Researcher: The surface this binder covers is a mostly helical, largely hydrophobic face of a STAS/SEC14 domain-containing protein from Robiginitomaculum sp.

The target is: MISFTTTRDNKVLGFRVSEKLSAKDYEEVLTPAIEAQIKAQGKARILIEWDNSFKGWEPKAMLDDMRLGFSHWNDFDKVALVGAPKWLDIFFKLFDSLSKGEVKAFADGEYDAAMTWAGS

The starting minibinder, our first parent sequence, is: EEDDEEDEEDDPGVTPEEKATIREIARLATRVIAREMRRRRRRILRAAEEGLEGGRDMPQWAVLRRFLRRLIRRLRRVLA

A model of the two together, with the target as the first chain:
């Protein structure tokens, strides 16, 4: 499931991911919100909190994630990842290598540092 | 150029629709990498190869594994 979170900086779009991510989570929540931010602000700044219940993606959701990343590779300014499991490092390395912006991982409990960095 | 065929490998848990989508995304990724990231192409290829070696045996990893194999093949062709 992907849901919105409240952030203290209006420039930063917040999400929480939990359990198994579906194609609908991307198509109905994540992608439209990111695309709206890009349209309104020229680029996206995102903070994602990984819940402890996170179990991965449906295969279609993983493909939707990749499509979003490559379709908008030049539109991400800062992506903060809070509490992401270590087995996701390949995704983050690939995305960071493609993005002109910055992708940065923060440990669980480093939300404030992540938020300050994403807003800066 | 000519896309990868399904004769390459039998990836359990990857549907024909998913294989077609993976082909599309790998093609998009290769265009982005080839055009925009010339100096970083070898680093990206190495990262993809390392990811493939560290793969897990779960449904979402089957999709990632197939994507990485196709990306590696396409990138090696661009670098040749």
């Amino acid at each position: 499931m992907i849901s919105f979170t409240t952030t203290r900086d209006n420039k930063v779009l917040g999400f929480r991911v939990s359990e198994k991510l579906s194609a609908k989570d991307y198509e109905e929540v994540l992608t439209p919100a990111i695309e709206a931010q890009i349209k309104a602000q020229g680029k996206a700044r995102i903070l994602i909190e990984w819940d402890n219940s996170f179990k991965g993606w449906e295969p279609k959701a993983m493909l939707d994630d990749m499509r979003l990343g490559f379709s908008h590779w030049n539109d991400f300014d800062k992506v903060a990842l809070v509490g992401a499991p270590k087995w996701l490092d390949i995704f983050f390395k690939l995305f960071d290598s493609l993005s002109k912006g910055e992708v940065k991982a923060f440990a669980d409990g480093e939300y404030d540092a992540a938020m300050t960095w994403a807003g800066s | 150029e000519e896309d990868d065929e399904e004769d390459e490998e039998d990836d359990p848990g990857v549907t024909p629709e998913e294989k077609a989508t993976i082909r599309e995304i790998a093609r998009l990724a290769t265009r982005v990498i080839a055009r925009e990231m010339r100096r970083r192409r070898r680093r990206i290829l190495r990262a993809a190869e390392e990811g493939l070696e560290g793969g897990r045996d779960m449904p979402q990893w089957a999709v990632l594994r197939r994507f990485l194999r196709r990306l590696i093949r396409r990138l090696r062709r661009v670098l040749a």

Modeller: Every structure and binding outcome we discuss is computed, with nothing measured.

Researcher: Would phenylalanine in place of the binder's Ile25 hurt its grip?

Modeller: Yes, predicted binding weakens. Ile25, in helix 1, rests against the target's Leu63, Met66 and Phe70. The variant has no reliable placement, perhaps because the ring is too bulky.

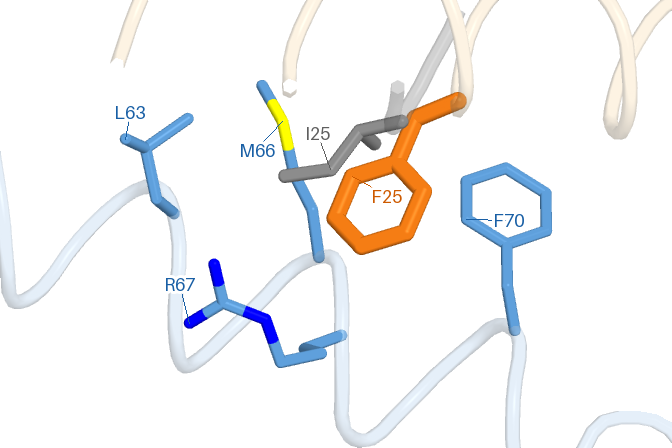
Phenylalanine (orange) in place of Ile25 (gray), with target Leu63, Met66, Arg67 and Phe70 (blue). Only one of the repeated predictions is pictured each time, with dashes for its possible hydrogen bonds; the description keeps to bonds found in a majority of the models.

Researcher: Do glutamate in place of Thr21 and tyrosine in place of Leu28 make the binder stickier?

Modeller: Yes, far stickier in the prediction, and this becomes the parent sequence. In helix 1, Thr21 touches only the target's Leu63. Glutamate adds salt bridges to target Lys60 and Arg67, despite the like-charged Asp64 nearby. Tyr28 keeps leucine's contact with target Phe70, now between aromatic residues. Either mutation could supply the gain.

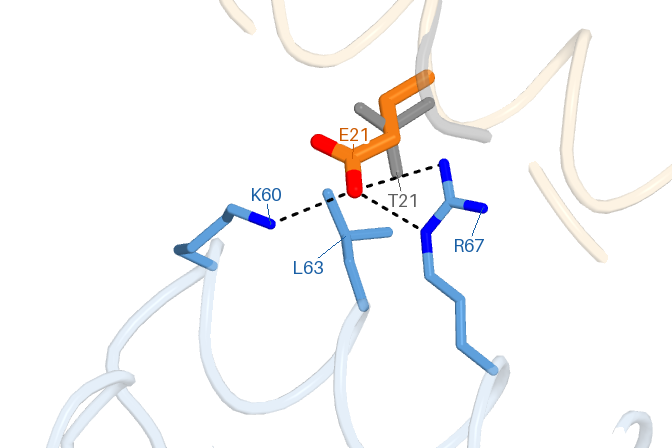
Glutamate in place of Thr21, with target Lys60, Leu63 and Arg67.

Researcher: Is the effect of aspartate in place of Ile25, methionine in place of Ala29 and serine in place of Arg43 positive, negative or null?

Modeller: Strongly negative for predicted affinity. In the parent sequence, Ile25 meets target Leu63 and Arg67, Ala29 meets Phe70, and Arg43 pairs with Asp96. The variant finds no convincing fit. Buried charge, crowding or the missing salt bridge could each contribute.

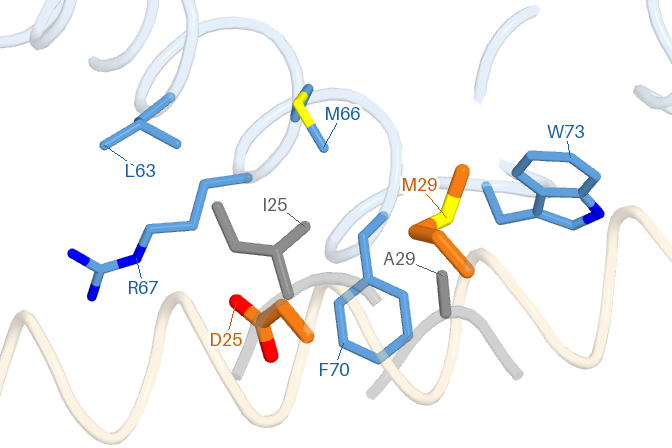
Aspartate in place of Ile25 and methionine in place of Ala29, with target Leu63, Arg67 and Phe70.

Researcher: Would threonine in place of Arg43 and tyrosine in place of Met58 loosen the hold?

Modeller: Yes, modelled binding weakens. Threonine, in helix 2, loses the salt bridge to target Asp96 and only grazes Ser97. In the binder's loop, Met58 touches target Trp87 and Phe91, while the stiffer tyrosine keeps only Trp87.

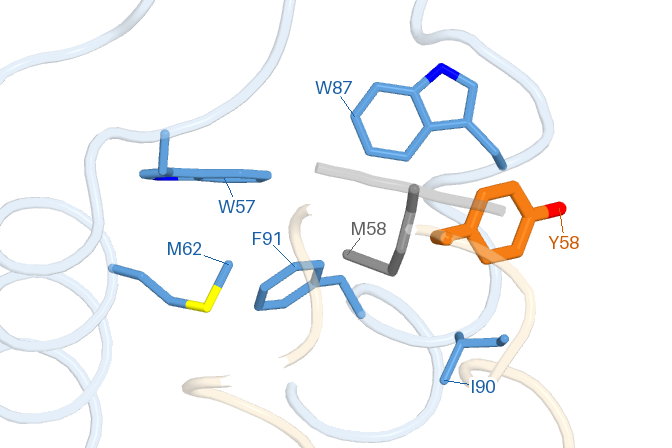
Tyrosine in place of Met58, with target Trp87 and Phe91.

Researcher: Is the binder stickier with valine in place of Leu64 and glutamine in place of Phe67?

Modeller: No, it is predicted to be much less sticky. From helix 3, Leu64 covers target Ile90 and Phe91, and Phe67 covers Met66 and Phe70. Shortening one and making the other polar probably undermines that hydrophobic packing, and no dependable complex emerges.

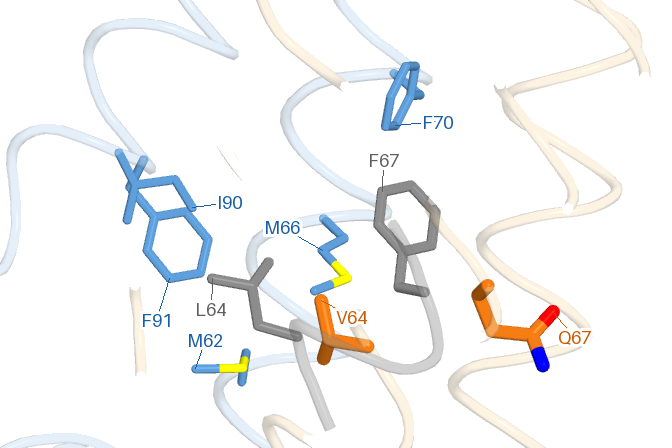
Valine in place of Leu64 and glutamine in place of Phe67, overlaid on the earlier pose, with target Met66, Phe70, Ile90 and Phe91.

Researcher: Which way does glutamine in place of Ile33 move affinity?

Modeller: Sharply down, by prediction. Ile33, in helix 1, just brushes target Phe70, and glutamine just brushes Trp73. Such light contacts explain little, though binder Glu36 and Met37 also lose their packing against target Trp73 and Leu98, respectively.

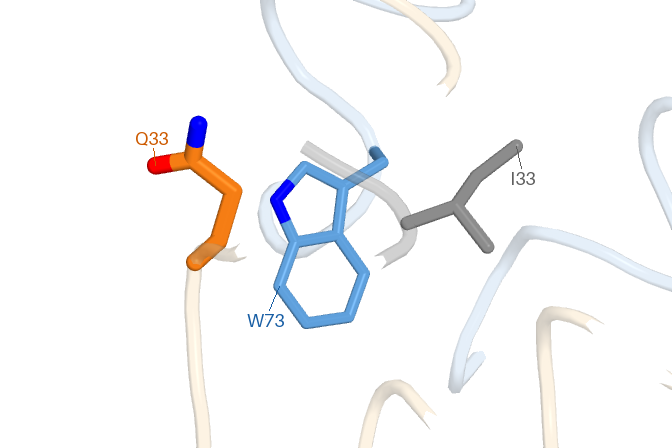
Glutamine in place of Ile33, with target Trp73 and the old binder overlaid on the new pose.

Researcher: Would tyrosine in place of Glu21 hurt the grip?

Modeller: No, binding is expected to hold steady, and the parent sequence keeps glutamate. Tyrosine gives up both salt bridges but still lies against target Lys60 and Leu63, and hydrogen-bonds to Asp64. Those bridges therefore seem replaceable.

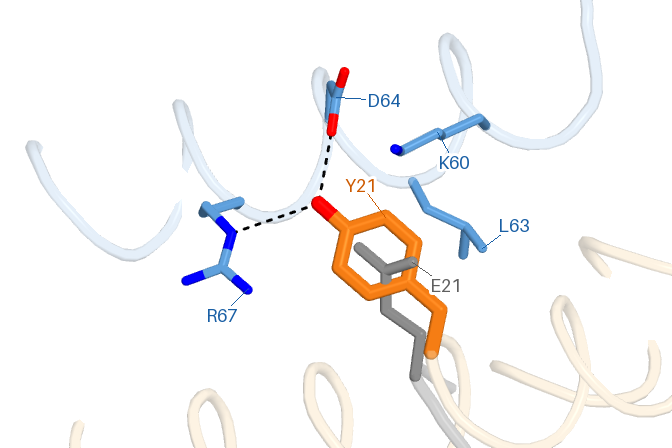
Tyrosine in place of Glu21, with target Lys60, Leu63, Asp64 and Arg67.

Researcher: Does tyrosine in place of Arg40 make it stickier?

Modeller: No, far less sticky as modelled. Arg40, in helix 2, hydrogen-bonds to the backbone of target Ser97 and Ser99 and leans on Lys100. Tyrosine makes no lasting contact, suggesting that arginine's reach and hydrogen-bond donors matter here.

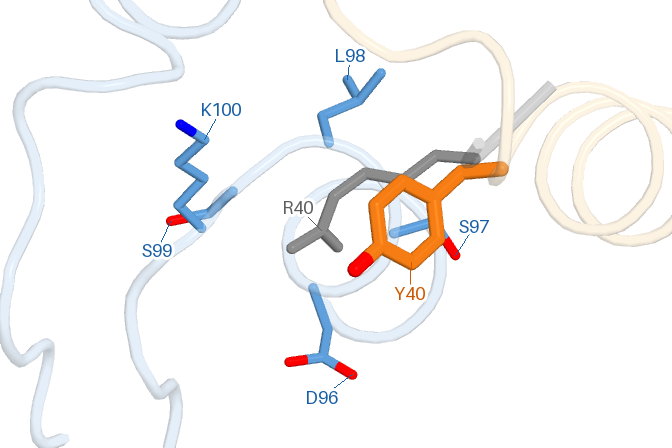
Tyrosine in place of Arg40, with target Ser97, Ser99 and Lys100.

Researcher: Is serine in place of Leu68 positive, negative or null for affinity?

Modeller: The computed effect is strongly negative. Leu68, in helix 3, sits against target Leu94. A small polar serine probably cannot replace that hydrophobic contact, and the binder's position becomes uncertain.

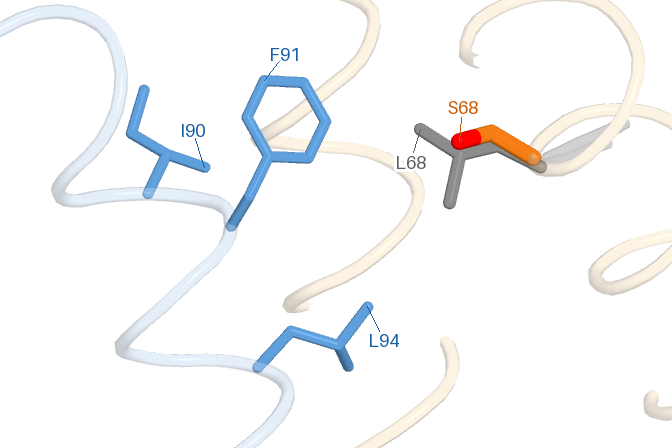
Serine in place of Leu68, with target Ile90, Phe91 and Leu94.

Researcher: Would tryptophan in place of Glu18 and glutamine in place of Glu24 weaken binding?

Modeller: Yes, greatly, in the prediction. Both lie in helix 1. Tryptophan keeps the contact with target Pro59 without finding another partner, while neutral glutamine loses the salt bridge to target Arg67. This step cannot separate their effects.

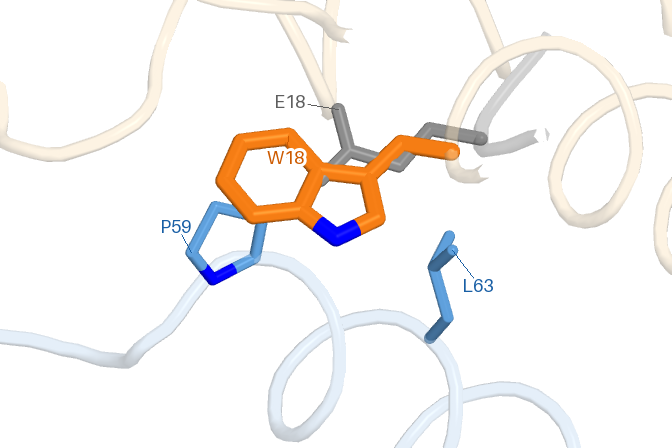
Tryptophan in place of Glu18, with target Pro59 and Leu63.

Researcher: Does tryptophan in place of Phe67 make the binder stickier?

Modeller: No, predicted binding is far weaker, with no trustworthy arrangement. Phenylalanine fits against target Met66 and Phe70. Tryptophan is also aromatic but larger, so size and shape appear to matter.

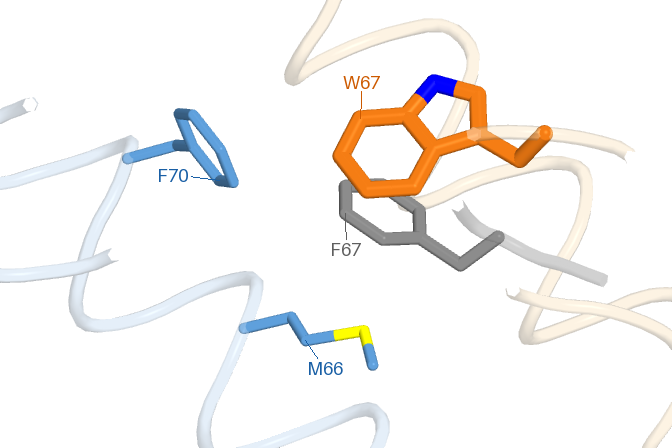
Tryptophan in place of Phe67, overlaid on the earlier pose, with target Met66 and Phe70.

Researcher: What is the effect of phenylalanine in place of Ala48?

Modeller: Very negative for modelled affinity. Ala48, in helix 2, scarcely reaches target Leu94. The variant has no clear bound position, possibly because there is no room for a ring.

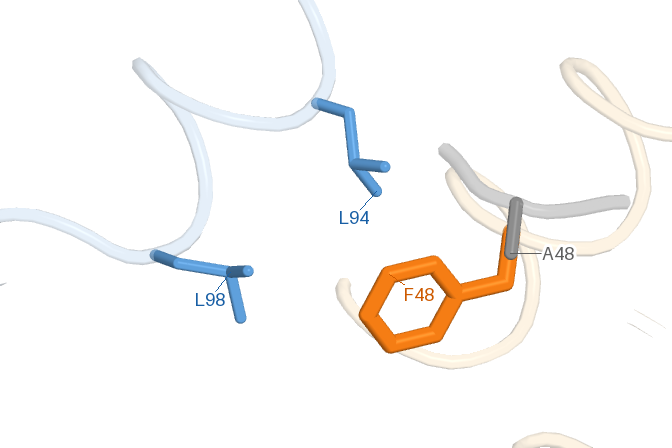
Phenylalanine in place of Ala48, with target Leu94 and Leu98.

Researcher: Would glutamate in place of Ile25, tyrosine in place of Ile33 and leucine in place of Asp57 hurt the grip?

Modeller: Yes, the predicted loss is large, and the fit is unresolved. In the parent sequence, Ile25 contacts target Leu63 and Arg67, while Ile33 and the loop's Asp57 only skim target Phe70 and Trp87, respectively. Charge at position 25 is a plausible cause, but it is not isolated.

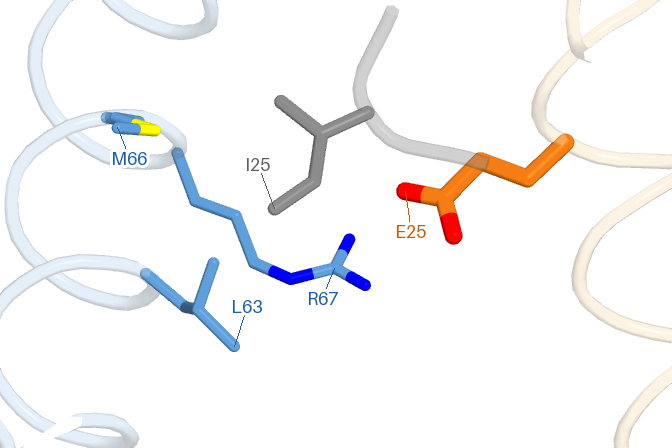
Glutamate in place of Ile25, overlaid on the earlier pose, with target Leu63, Met66 and Arg67.

Researcher: Is it stickier with tryptophan in place of Tyr28, alanine in place of Leu64 and lysine in place of Phe67?

Modeller: No, far less sticky by computation, with no credible placement. Tyr28 and Phe67 share target Phe70, and Leu64 meets target Ile90 and Phe91. Adding bulk, a gap and a charge together probably spoils this hydrophobic patch.

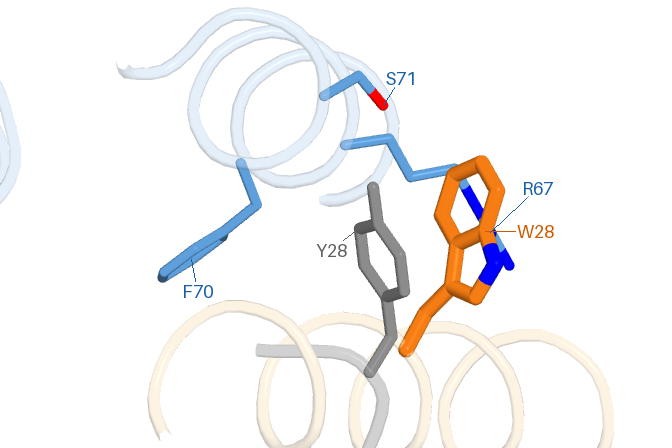
Tryptophan in place of Tyr28, overlaid on the earlier pose, with target Arg67, Phe70 and Ser71.

Researcher: Is the effect of leucine in place of Ile25 positive, negative or null?

Modeller: Positive for predicted affinity, so leucine joins the parent sequence. It keeps target Leu63 and Arg67 and adds Met66, perhaps because it branches farther from the backbone. Binder Tyr28 also gains a hydrogen bond to target Ser71, while Glu21 loses its bridge to target Arg67.

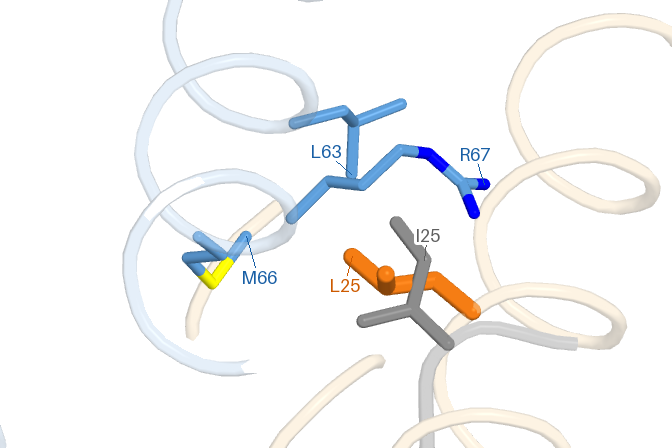
Leucine in place of Ile25, with target Leu63, Met66 and Arg67.

Researcher: Would methionine in place of Ile22, isoleucine in place of Tyr28 and alanine in place of the binder's Pro59 loosen the hold?

Modeller: Yes, modelled binding falls steeply and the pose is doubtful. Beforehand, Ile22 touches target Leu63, Tyr28 engages Phe70 and Ser71, and the loop proline meets Gly56 and Trp87. Losing tyrosine's ring and hydroxyl or proline's rigidity may matter, but no mutation can be singled out.

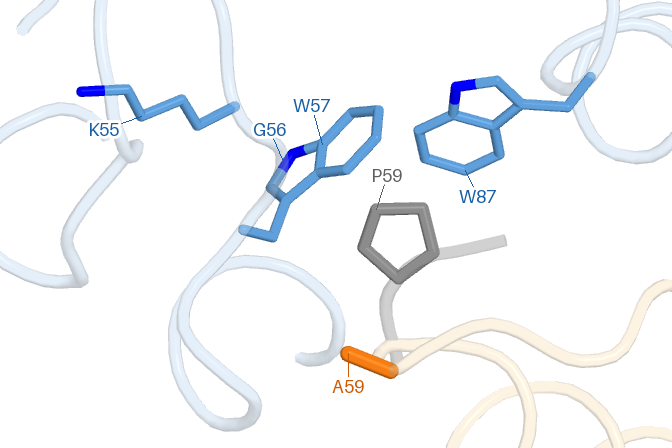
Alanine in place of binder Pro59, with target Gly56 and Trp87.

Researcher: Does glutamine in place of Arg41 make it stickier?

Modeller: No, less sticky in the prediction. Neither side chain at this helix 2 position holds a target contact, so direct contacts don't explain it. Elsewhere, the binder's loop loses touch with target Gly56, Glu58 and Pro59.

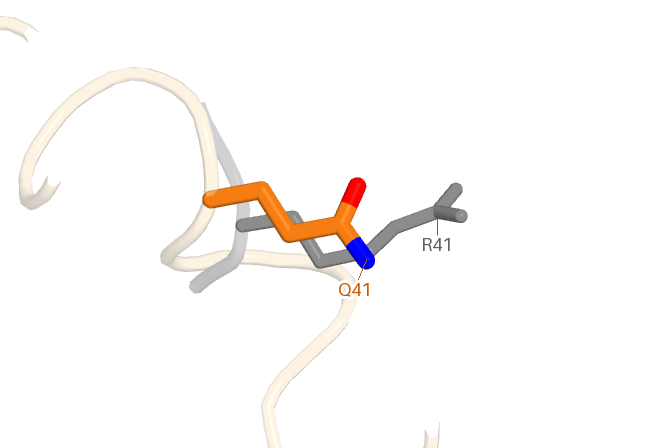
Glutamine in place of Arg41, with no target residue close enough to draw.

Researcher: How does affinity respond to valine in place of Glu18, threonine in place of Gly55 and lysine in place of Arg56?

Modeller: Positively, as computed, and all three enter the parent sequence. Valine keeps the contact with target Pro59. Thr55, ending helix 2, picks up target Ile90 as position 56 releases it. Binder Trp61 also gains target Trp57 and Met62. The credit belongs to the step as a whole.

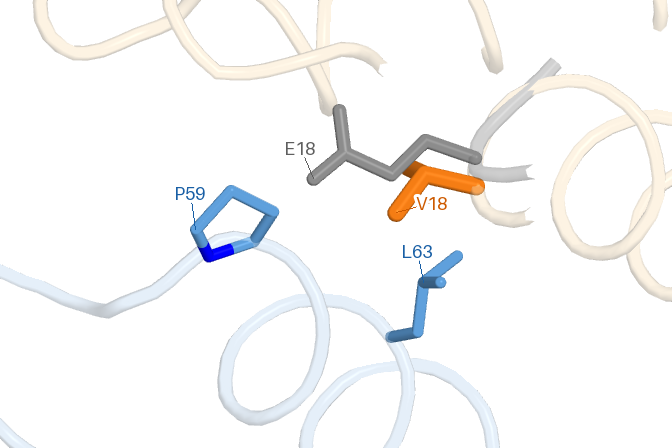
Valine in place of Glu18, with target Pro59 and Leu63.

Researcher: Would methionine in place of Glu21, proline in place of Ala47 and alanine in place of Leu64 hurt the grip?

Modeller: Yes, predicted binding is much weaker. Methionine touches target Lys60 and Leu63 but forfeits the salt bridge. Position 47 moves its faint contact from target Leu94 and Ser97 to Ile90, and proline may distort helix 2. Position 64 trades target Phe91 and Leu94 for Trp87.

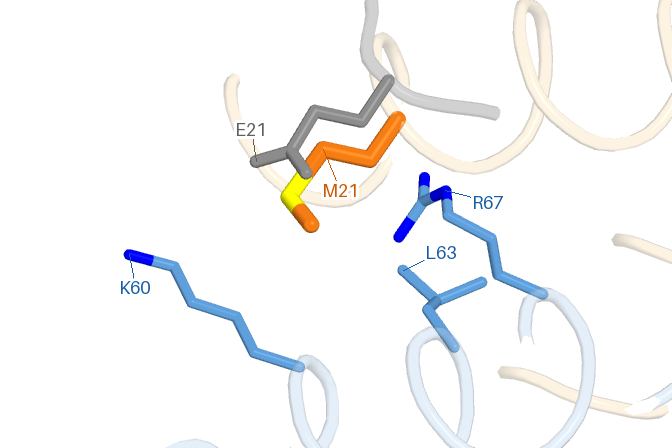
Methionine in place of Glu21, with target Lys60, Leu63 and Arg67.

Researcher: Which design comes out best overall?

Modeller: The one carrying Val18, Glu21, Leu25, Tyr28, Thr55 and Lys56. It is predicted to bind far better than the start, with a confidently modelled interface.

Its sequence is: EEDDEEDEEDDPGVTPEVKAEIRELARYATRVIAREMRRRRRRILRAAEEGLEGTKDMPQWAVLRRFLRRLIRRLRRVLA

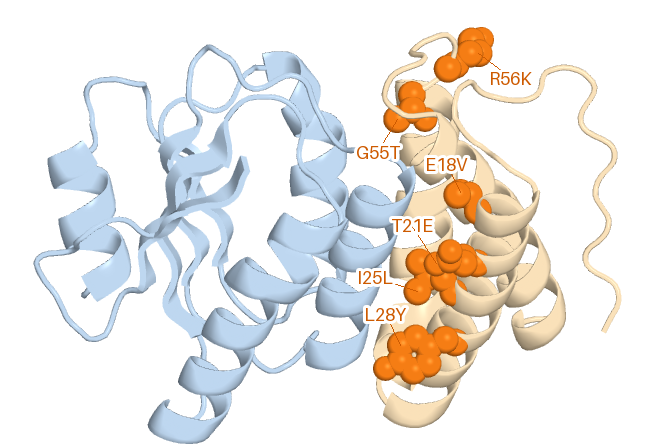
The final complex, with the target pale blue, the binder pale orange and side chains that differ from the start as orange spheres.

Researcher: What does this target want from a binder?

Modeller: The predictions favor closely sized hydrophobic side chains at the centre: binder Leu25 on target Met66 and Arg67, binder Tyr28, Ala29, Ile33 and Phe67 around target Phe70, and binder Leu64 and Leu68 by target Leu94. Binder Trp61 and Val63 also pack broadly, though neither is varied.

At the edges they favor polar partners, with Arg40 reaching the target backbone near Leu98 and Tyr28 bonding to target Ser71. Position 21 accepts glutamate or tyrosine beside target Lys60.

They disfavor larger rings at binder positions 25, 48 and 67, polar replacements at 33 and 68, and giving up arginine at 40 or 41. Charge at 25 or 67 and a shorter side chain at 64 also look worth avoiding, although that evidence comes only from combined mutations.